User: The target is NrdH-redoxin: MTRVVLYGRAGCHLCDEAREVVRTVCDETGADWSEVDIDTAQHPGRDLVGELGELVPVVEVDGVQQGYWRIDANRLRRTLTPAGPRPLA

The starting antibody Fv, numbered sequentially along each chain, is: VH: QVQLQESGAGLVKPSETLSLTCGVAGGISSDSTYSWIRQPPGKGLEWIGEINYEGRAPYNPSLKSRVTISVDTSKSQFSLKLSSVTAADTAVYYCARGGGLSGSSTGLDYWGQGTLVTVSS VL: DIQMTQSPSILSASVGDRVTITCRASQSIGYYLAWYQQKPGKAPTLVIYDASKLASGVPSRFSGTESGTEFTLTISSLQPDDFATYYCQQSQRVPHTFGQGTKLEIK

A model of the two together, with the target as the first chain:
């Protein structure tokens, strides 16, 4: 189960920027992450396009929204429970 | 050096459309969010909605059926239209910018001076 | 919608007092909380963002803290310029709800 979910859509410039922030912070903290395309994903009981279409990219951590449009790396890092700094190879 | 200035008609008849423009000295930034907020005389602040440089505009659900916010980056402006107005829409209307260069919805750090719009016959 | 409840609605205080204003969110909003100061006839100005960070040009006597869903604005030694109405605002979820305001008056 991934801790961090990035909701986005194809052809979205802001989503590309948010993906880089999520990738970087999750690599640093050791958190797993995944991306959901709101136009193609099936989500029982939710209309992802209606709820999130004006807000993408949206980041959730453990099911709690942690930002939209532009994702603040420092806030995301603060929210994630790190295992501690990882030794660089 | 960012300055915001509201403009538009200060008197609107009931059932008509309130229309305001906010000029953004310094231009529309891709790392900022642009908002409309209103305040009825003697009352609190109400968030109307926001828009980003791509034109995505979430709205307050209480106003969603009547509101449109638009952006024109070539003119460094964003706008508000509120249709079917009543006396309850009489308020000072503010435009504001949030997020600064850090790009977040954490605070509105620049505000216009506000413009009173009165809905009266 | 997330409700933001401020207390007190009116606060009477004297120059030099330490004052606190509280804002409670109806559900978790993380650090997405700002405080604004508004003087009569003027636009609001940002005092605190990110729950605890001082906005540019704001005196260090202002501070913000949070505990769960409760947020506090503190003025450590009240000055004449600080008499105003204060609003909190959450921006974690649309709509970005304001509290109802706290009027800080001279005693």
């Amino acid at each position: 189960m991934t801790r961090v979910v990035l909701y986005g859509r194809a052809g979205c410039h802001l989503c590309d920027e948010a993906r880089e922030v999520v990738r970087t912070v999750c690599d640093e903290t050791g958190a797993d992450w995944s991306e959901v395309d709101i136009d193609t994903a099936q989500h029982p009981g939710r209309d992802l396009v209606g709820e999130l279409g004006e807000l993408v990219p949206v980041v959730e951590v453990d099911g709690v929204q942690q930002g939209y449009w532009r994702i603040d790396a420092n806030r995301l890092r603060r929210t994630l429970t790190p295992a501690g700094p990882r030794p660089l190879a | 050096q960012v300055q915001l200035q509201e403009s538009g008609a200060g008197l609107v008849k009931p059932s008509e459309t309130l229309s305001l423009t906010c000029g953004v000295a310094g231009g529309i930034s891709s790392d900022s969010t642009y908002s409309w907020i209103r305040q009825p005389p003697g009352k609190g602040l109400e968030w109307i909605g926001e828009i980003n440089y791509e034109g995505r505009a979430p709205y307050n659900p209480s106003l969603k059926s009547r509101v449109t916010i638009s952006v024109d980056t070539s003119k460094s402006q964003f706008s508000l239209k509120l249709s079917s107005v009543t006396a309850a829409d009489t308020a000072v209307y503010y435009c504001a910018r949030g997020g600064g260069l850090s790009g977040s919805s954490t605070g509105l750090d620049y505000w216009g001076q506000g413009t009173l719009v009165t809905v009266s016959s | 919608d997330i409700q933001m409840t401020q207390s007190p609605s009116i606060l009477s205080a004297s120059v030099g007092d330490r004052v606190t204003i509280t804002c409670r969110a109806s559900q978790s909003i993380g650090y997405y909380l700002a405080w604004y100061q508004q003087k009569p006839g003027k636009a609001p100005t940002l005092v605190i963002y990110d729950a605890s960070k001082l906005a540019s040009g704001v005196p260090s006597r202002f501070s913000g803290t949070e505990s769960g869903t409760e947020f506090t604005l503190t003025i450590s030694s009240l000055q004449p310029d600080d008499f105003a109405t204060y609003y909190c605002q959450q921006s974690q979820r649309v709509p970005h709800t304001f509290g109802q305001g706290t009027k800080l008056e001279i005693k």

Reply: All structures and binding outcomes here are computed predictions, not measurements.

User: What does heavy-chain Y53W do?

Reply: Heavy-chain Y53, in CDR-H2, only grazes target L14. Predicted binding is unchanged with tryptophan, so the starting antibody remains the working design. The larger ring finds no stable partner, and other contacts with target W69 and L14 disappear at no apparent cost.

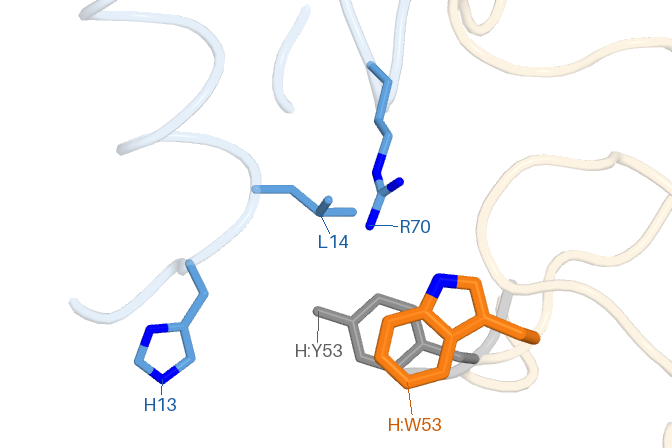
Heavy-chain Y53W is shown near target H13, L14 and R70, with the old side chain gray, the new one orange and target residues blue. In every panel, a dashed line is a polar contact in that particular model; the discussion ignores those that don't recur across predictions.

User: What about heavy-chain S30A/P58N?

Reply: Heavy-chain S30, in CDR-H1, hydrogen-bonds through its backbone to target R70, while heavy-chain P58, in CDR-H2, rests against target E54, L55 and W69. The pair is predicted to be harmless, but is not kept. Alanine preserves the bond, which needs no serine hydroxyl. Asparagine touches only target W69, a loss perhaps offset by new contacts between light-chain Y31 and target R75.

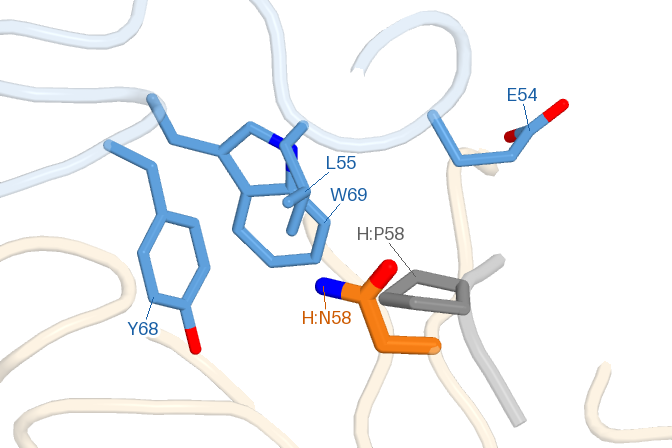
Heavy-chain P58N is shown with target E54, L55, Y68 and W69.

User: And heavy-chain S30Y/A57N?

Reply: Both original residues make backbone hydrogen bonds, the serine to target R70 and the CDR-H2 alanine to target E54. This candidate is predicted to bind worse. Asparagine keeps its bond, but tyrosine trades target R70 for H13 and E17, and heavy-chain E50 loses its packing against target Y68. The trade may be a poor one, though neither mutation is tested alone.

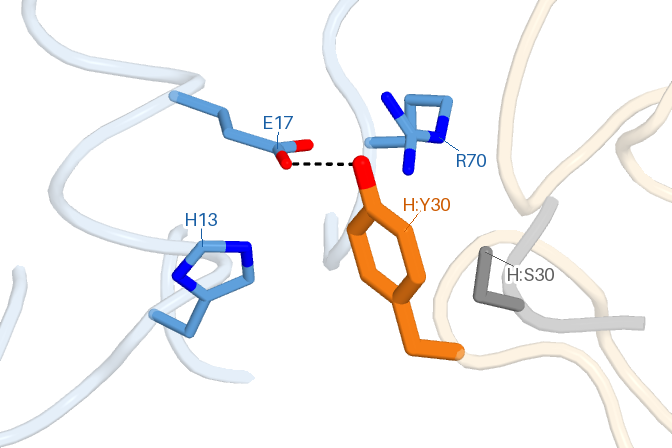
Heavy-chain S30Y is shown with target H13, E17 and R70.

User: How does heavy-chain Y53F fare?

Reply: The tyrosine has only its light touch on target L14. Removing the hydroxyl leaves predicted binding unchanged, and the working design stays. Phenylalanine settles against that leucine, but with three aromatic residues performing alike, the choice of ring seems to matter little.

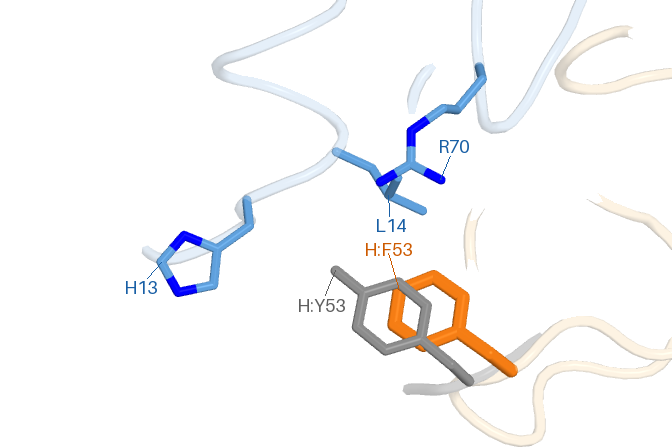
Heavy-chain Y53F is shown with target H13, L14 and R70.

User: What happens with heavy-chain D31Q/S102G?

Reply: Heavy-chain D31, in CDR-H1, skims target R70, and heavy-chain S102, in CDR-H3, has no consistent contact. Predicted binding is improved, and this becomes the working design. Glutamine hydrogen-bonds to target R70. Glycine itself touches little, but its neighbors engage: heavy-chain L101 lies against target W69, and heavy-chain L101 and G103 form backbone-to-backbone hydrogen bonds with target R70 and Y68, respectively. Some earlier contacts go, including the heavy-chain S30 bond. Glycine's small size and flexibility may let the loop fit along the target's backbone, although this pair alone cannot assign credit.

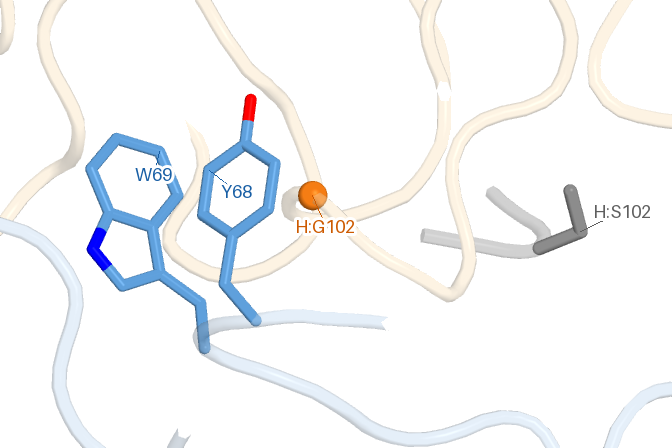
Heavy-chain S102G is shown with target Y68 and W69, the earlier binder overlaid on the new pose.

User: What if heavy-chain Q31D restores the aspartate?

Reply: The glutamine hydrogen-bonds to target R70. Reverting it is predicted to be harmless, and the working design keeps glutamine. Aspartate forms a salt bridge with the same arginine. Since either residue serves, the preceding gain most likely comes from heavy-chain S102G.

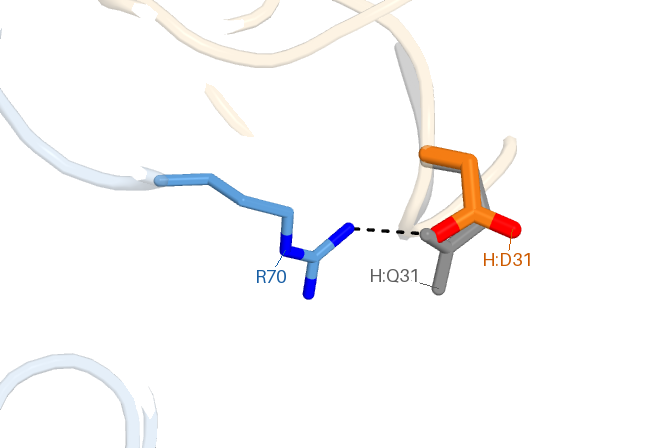
Heavy-chain Q31D is shown with target R70.

User: What about heavy-chain G102D with light-chain S91E?

Reply: The glycine brushes target Y68, W69 and R70, and the serine, in CDR-L3, brushes target Y68. Together the mutations reduce predicted binding. Glutamate adds no real contact, while aspartate sits near the negatively charged target D72, and heavy-chain L101 loses its W69 contact and R70 backbone bond on the target. Charge repulsion and lost loop flexibility are plausible causes, though the light-chain mutation may contribute.

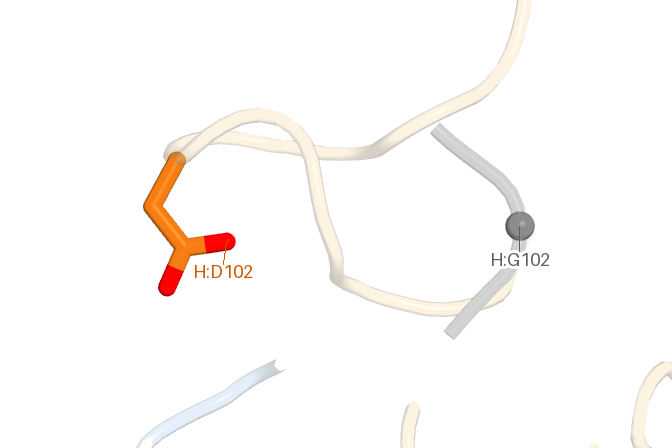
Heavy-chain G102D is shown with the earlier binder overlaid on the new pose and no target residue near enough to draw.

User: And heavy-chain G102M by itself?

Reply: This replaces the same glycine beside target Y68, W69 and R70, and is predicted to be harmful. Methionine finds no lasting contact, heavy-chain L101 leaves target W69, and heavy-chain G103 loses its backbone bonds to target Y68 and R70. Even an uncharged side chain apparently disturbs the loop's fit.

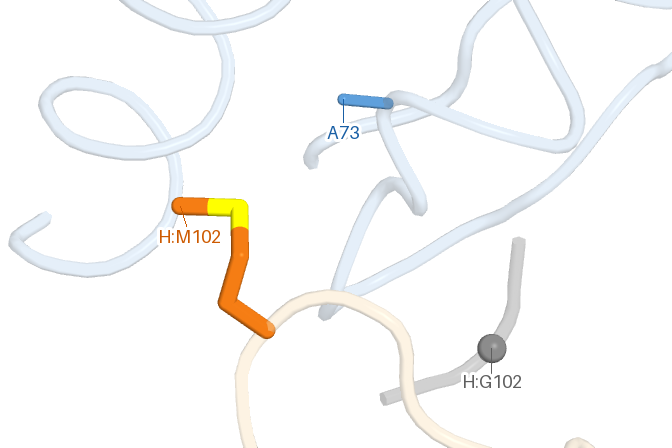
Heavy-chain G102M is shown with target A73, the earlier binder overlaid on the new pose.

User: How does heavy-chain G102E/S105W compare?

Reply: Alongside the glycine's light contacts, heavy-chain S105 in the same loop makes a backbone hydrogen bond to target R75. Predicted binding is reduced. Glutamate just reaches target D72, tryptophan has no stable partner, and heavy-chain Q31 and L101 let go of target R70. This fits a need for glycine, but the two effects cannot be separated.

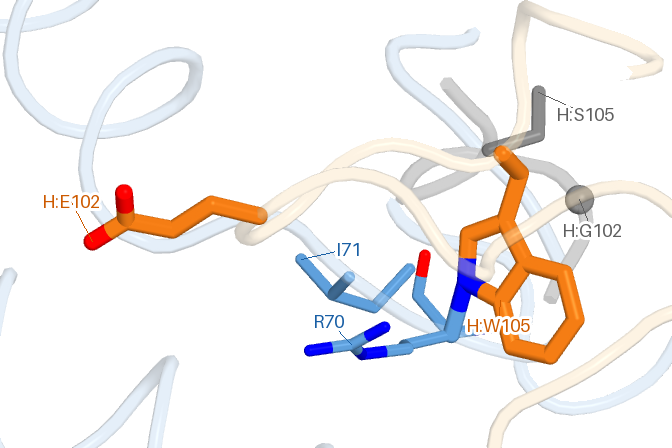
Heavy-chain G102E/S105W is shown with target R70 and I71, the earlier binder overlaid on the new pose.

User: What does heavy-chain R56V with light-chain Q92S do?

Reply: The CDR-H2 arginine lies against target W69 and hydrogen-bonds to the backbone of target V56. The CDR-L3 glutamine bonds to target Q65. The candidate is predicted to bind worse. Valine contacts target E54 and W69, and serine keeps a bond through its own backbone, but both side-chain bonds to the target's backbone vanish, as does the heavy-chain A57 bond to target E54. The shorter residues probably cannot replace those polar links.

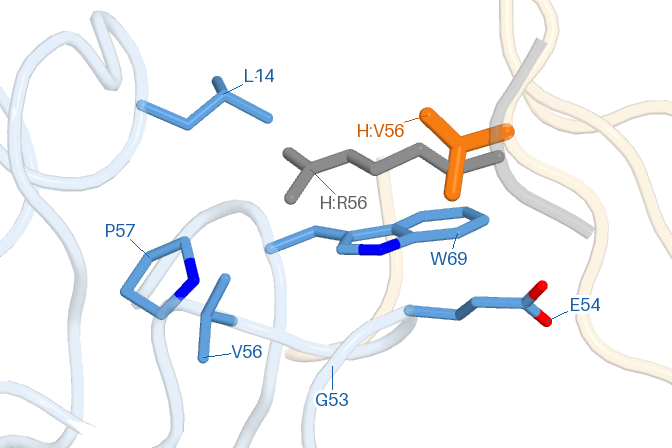
Heavy-chain R56V is shown with target L14, G53, E54, V56, P57 and W69.

User: And heavy-chain N52D with light-chain Y31A?

Reply: Heavy-chain N52, in CDR-H2, touches target W69, while light-chain Y31, in CDR-L1, leans on and hydrogen-bonds to target R78. The combination is predicted to be harmful. Aspartate retains its contact, but alanine hardly reaches target R75 or R78, and light-chain Q92 shifts toward target Q66. The cost could come from loosening the hold on target R78, placing a charge beside the tryptophan, or both.

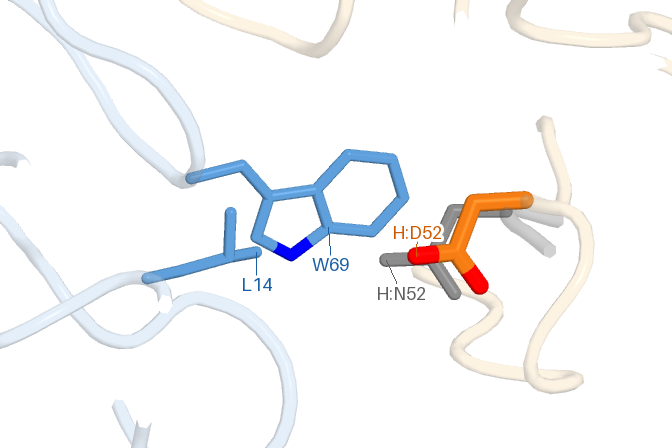
Heavy-chain N52D is shown with target L14 and W69.

User: What about heavy-chain E50R?

Reply: This CDR-H2 glutamate hydrogen-bonds to target Y68 and sits against target W69. Predicted binding is greatly reduced. Arginine still touches the tryptophan but loses the tyrosine bond, and CDR-H3 gives up contacts with target W69, R70 and R75. Replacing a hydrogen-bond acceptor with a longer, positive donor likely disrupts both this site and the neighboring loop.

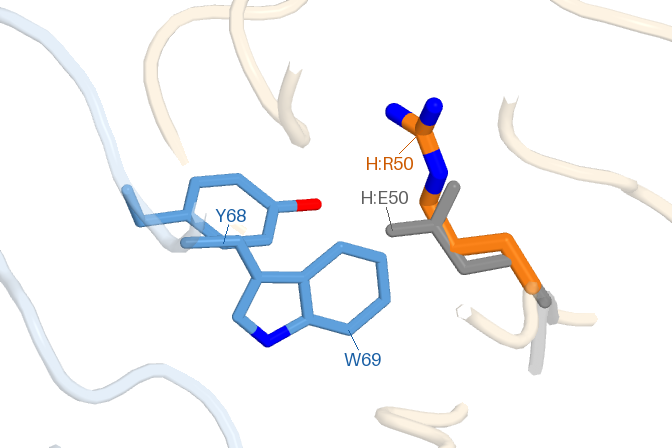
Heavy-chain E50R is shown with target Y68 and W69.

User: How does light-chain Y31D fare?

Reply: The tyrosine holds target R78 through packing and a hydrogen bond. With aspartate, the candidate is predicted to bind far better and becomes the working design. The carboxylate forms salt bridges with both target R75 and R78, about a helical turn apart. Matching this positive patch apparently outweighs losing the ring and the bonds between light-chain Q92 and target Q65.

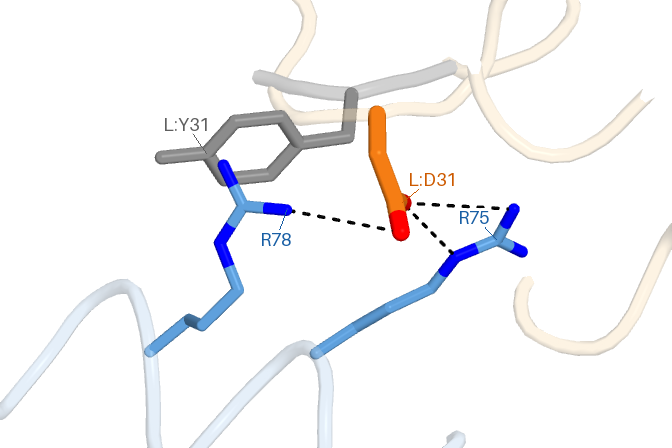
Light-chain Y31D is shown with target R75 and R78.

User: What happens with heavy-chain L101Y?

Reply: The CDR-H3 leucine nestles against target W69 and R70 and pairs with the latter's backbone. Tyrosine is predicted to be very harmful. It contacts target D72 instead, and heavy-chain G103 and S104 lose their backbone bonds to target R70. The ring probably cannot fit where leucine does and displaces the loop.

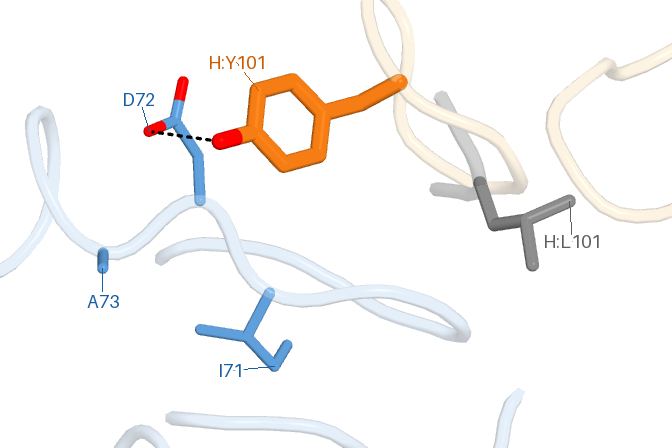
Heavy-chain L101Y is shown with target I71, D72 and A73, the earlier binder overlaid on the new pose.

User: And heavy-chain E50D with light-chain Y32W?

Reply: The glutamate engages target Y68 and W69. The CDR-L1 tyrosine rests on target R75 and hydrogen-bonds to the backbone of target Q66. Predicted binding is reduced. Aspartate keeps the bond to target Y68 but loses W69, while tryptophan touches both of the tyrosine's partners without the hydrogen bond. CDR-H3 also loses backbone bonds. The shorter acid or the missing hydroxyl could each be responsible.

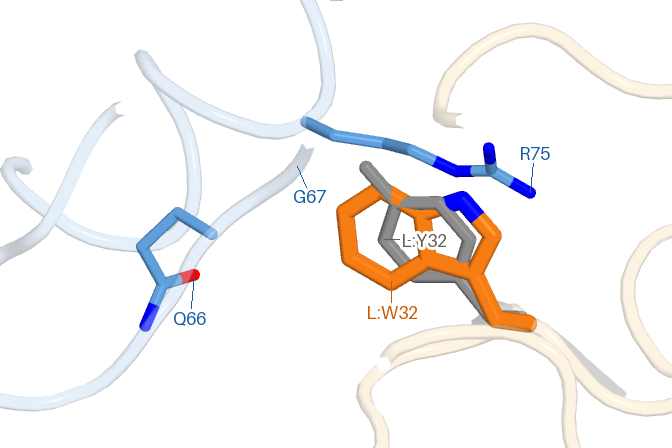
Light-chain Y32W is shown with target Q66, G67 and R75.

User: What does heavy-chain Q31Y/G102Y do?

Reply: The glutamine hydrogen-bonds to target R70, and the glycine skims target Y68 through R70. This candidate is predicted to bind much worse. Both rings contact target R70, and heavy-chain Y102 also reaches target I71 and D72, yet heavy-chain G103 and S104 lose their bonds to target R70. Added side-chain contact seems a poor substitute for backbone pairing.

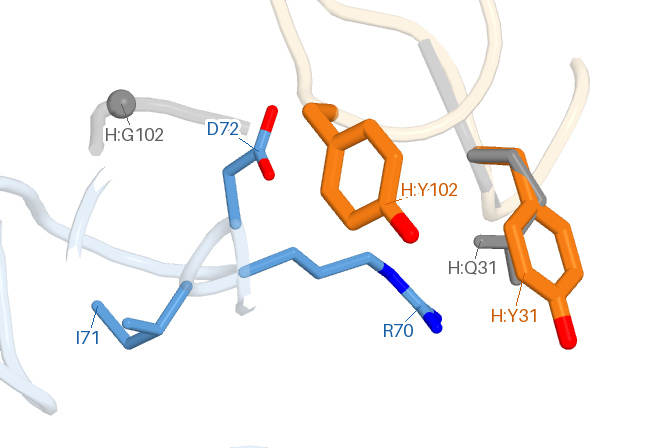
Heavy-chain Q31Y/G102Y is shown with target R70, I71 and D72, the earlier binder overlaid on the new pose.

User: What about heavy-chain G102F with light-chain Y32G?

Reply: The glycine lies lightly along target Y68 through R70, and the tyrosine engages target Q66 and R75. Predicted binding is sharply reduced. Phenylalanine meets target R70, but heavy-chain G103 loses its backbone pairing and heavy-chain L101 leaves target W69. Light-chain G32 retains only a faint touch on target R75. Both mutations plausibly contribute.

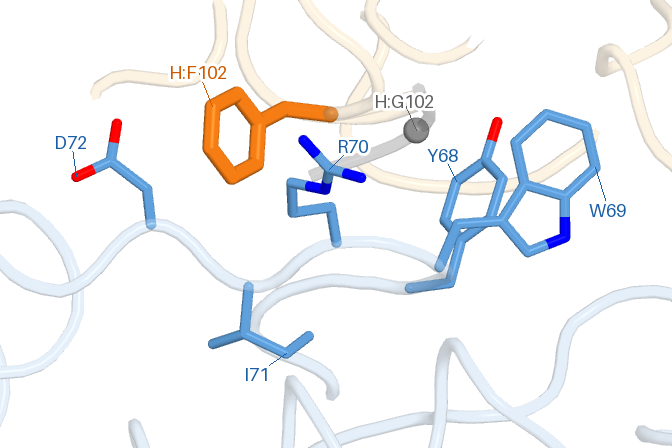
Heavy-chain G102F is shown with target Y68, W69, R70, I71 and D72.

User: How does heavy-chain L101D compare?

Reply: The leucine supplies nonpolar contact with target W69 and R70, plus its backbone bond. Aspartate is predicted to be very harmful. It only grazes target R70 and D72, and heavy-chain G103 loses its bonds to target Y68 and R75. Taken with the tyrosine result, this suggests the position needs both leucine's shape and its hydrophobicity.

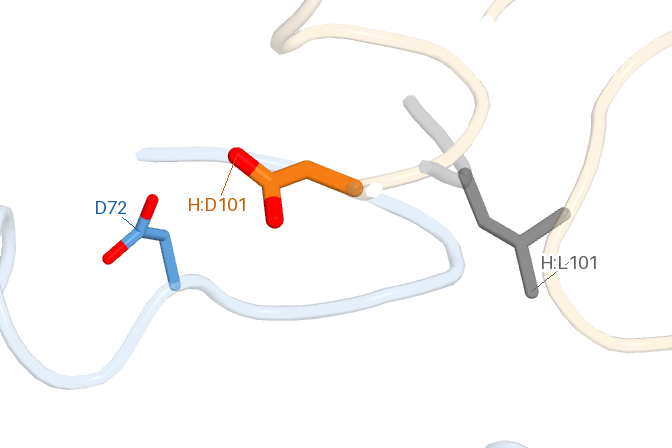
Heavy-chain L101D is shown with target D72, the earlier binder overlaid on the new pose.

User: Which design is best overall?

Reply: The working design carrying heavy-chain D31Q/S102G and light-chain Y31D is predicted to bind far better than the start. Its sequence is: VH: QVQLQESGAGLVKPSETLSLTCGVAGGISSQSTYSWIRQPPGKGLEWIGEINYEGRAPYNPSLKSRVTISVDTSKSQFSLKLSSVTAADTAVYYCARGGGLGGSSTGLDYWGQGTLVTVSS VL: DIQMTQSPSILSASVGDRVTITCRASQSIGDYLAWYQQKPGKAPTLVIYDASKLASGVPSRFSGTESGTEFTLTISSLQPDDFATYYCQQSQRVPHTFGQGTKLEIK

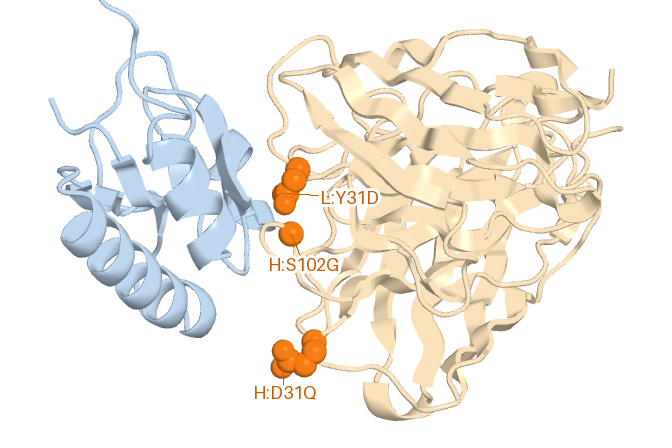
The whole final complex is shown with the target pale blue, the binder pale orange and the side chains that differ from the start as orange spheres.

User: What does this target want from a binder?

Reply: The predictions favor a CDR-H3 that pairs its backbone with target Y68 and R70, supported by hydrophobic leucine at heavy-chain 101 and glycine at heavy-chain 102. They also favor acidic side chains facing target R75 and R78: light-chain D31 bridges both, while light-chain D50 pairs with the former and light-chain E66 with the latter.

Around target Y68 and W69, the preferred arrangement has glutamate at heavy-chain 50 as a hydrogen-bond acceptor. Heavy-chain R56 and light-chain Y32 also look worth keeping, though that evidence comes from paired mutations. There is more freedom at heavy-chain 53, which accepts different aromatic rings, and heavy-chain 31, which accepts glutamine or aspartate.

The predictions argue against arginine at heavy-chain 50, tyrosine or aspartate at heavy-chain 101, and adding a side chain at heavy-chain 102, even one that makes new contacts of its own.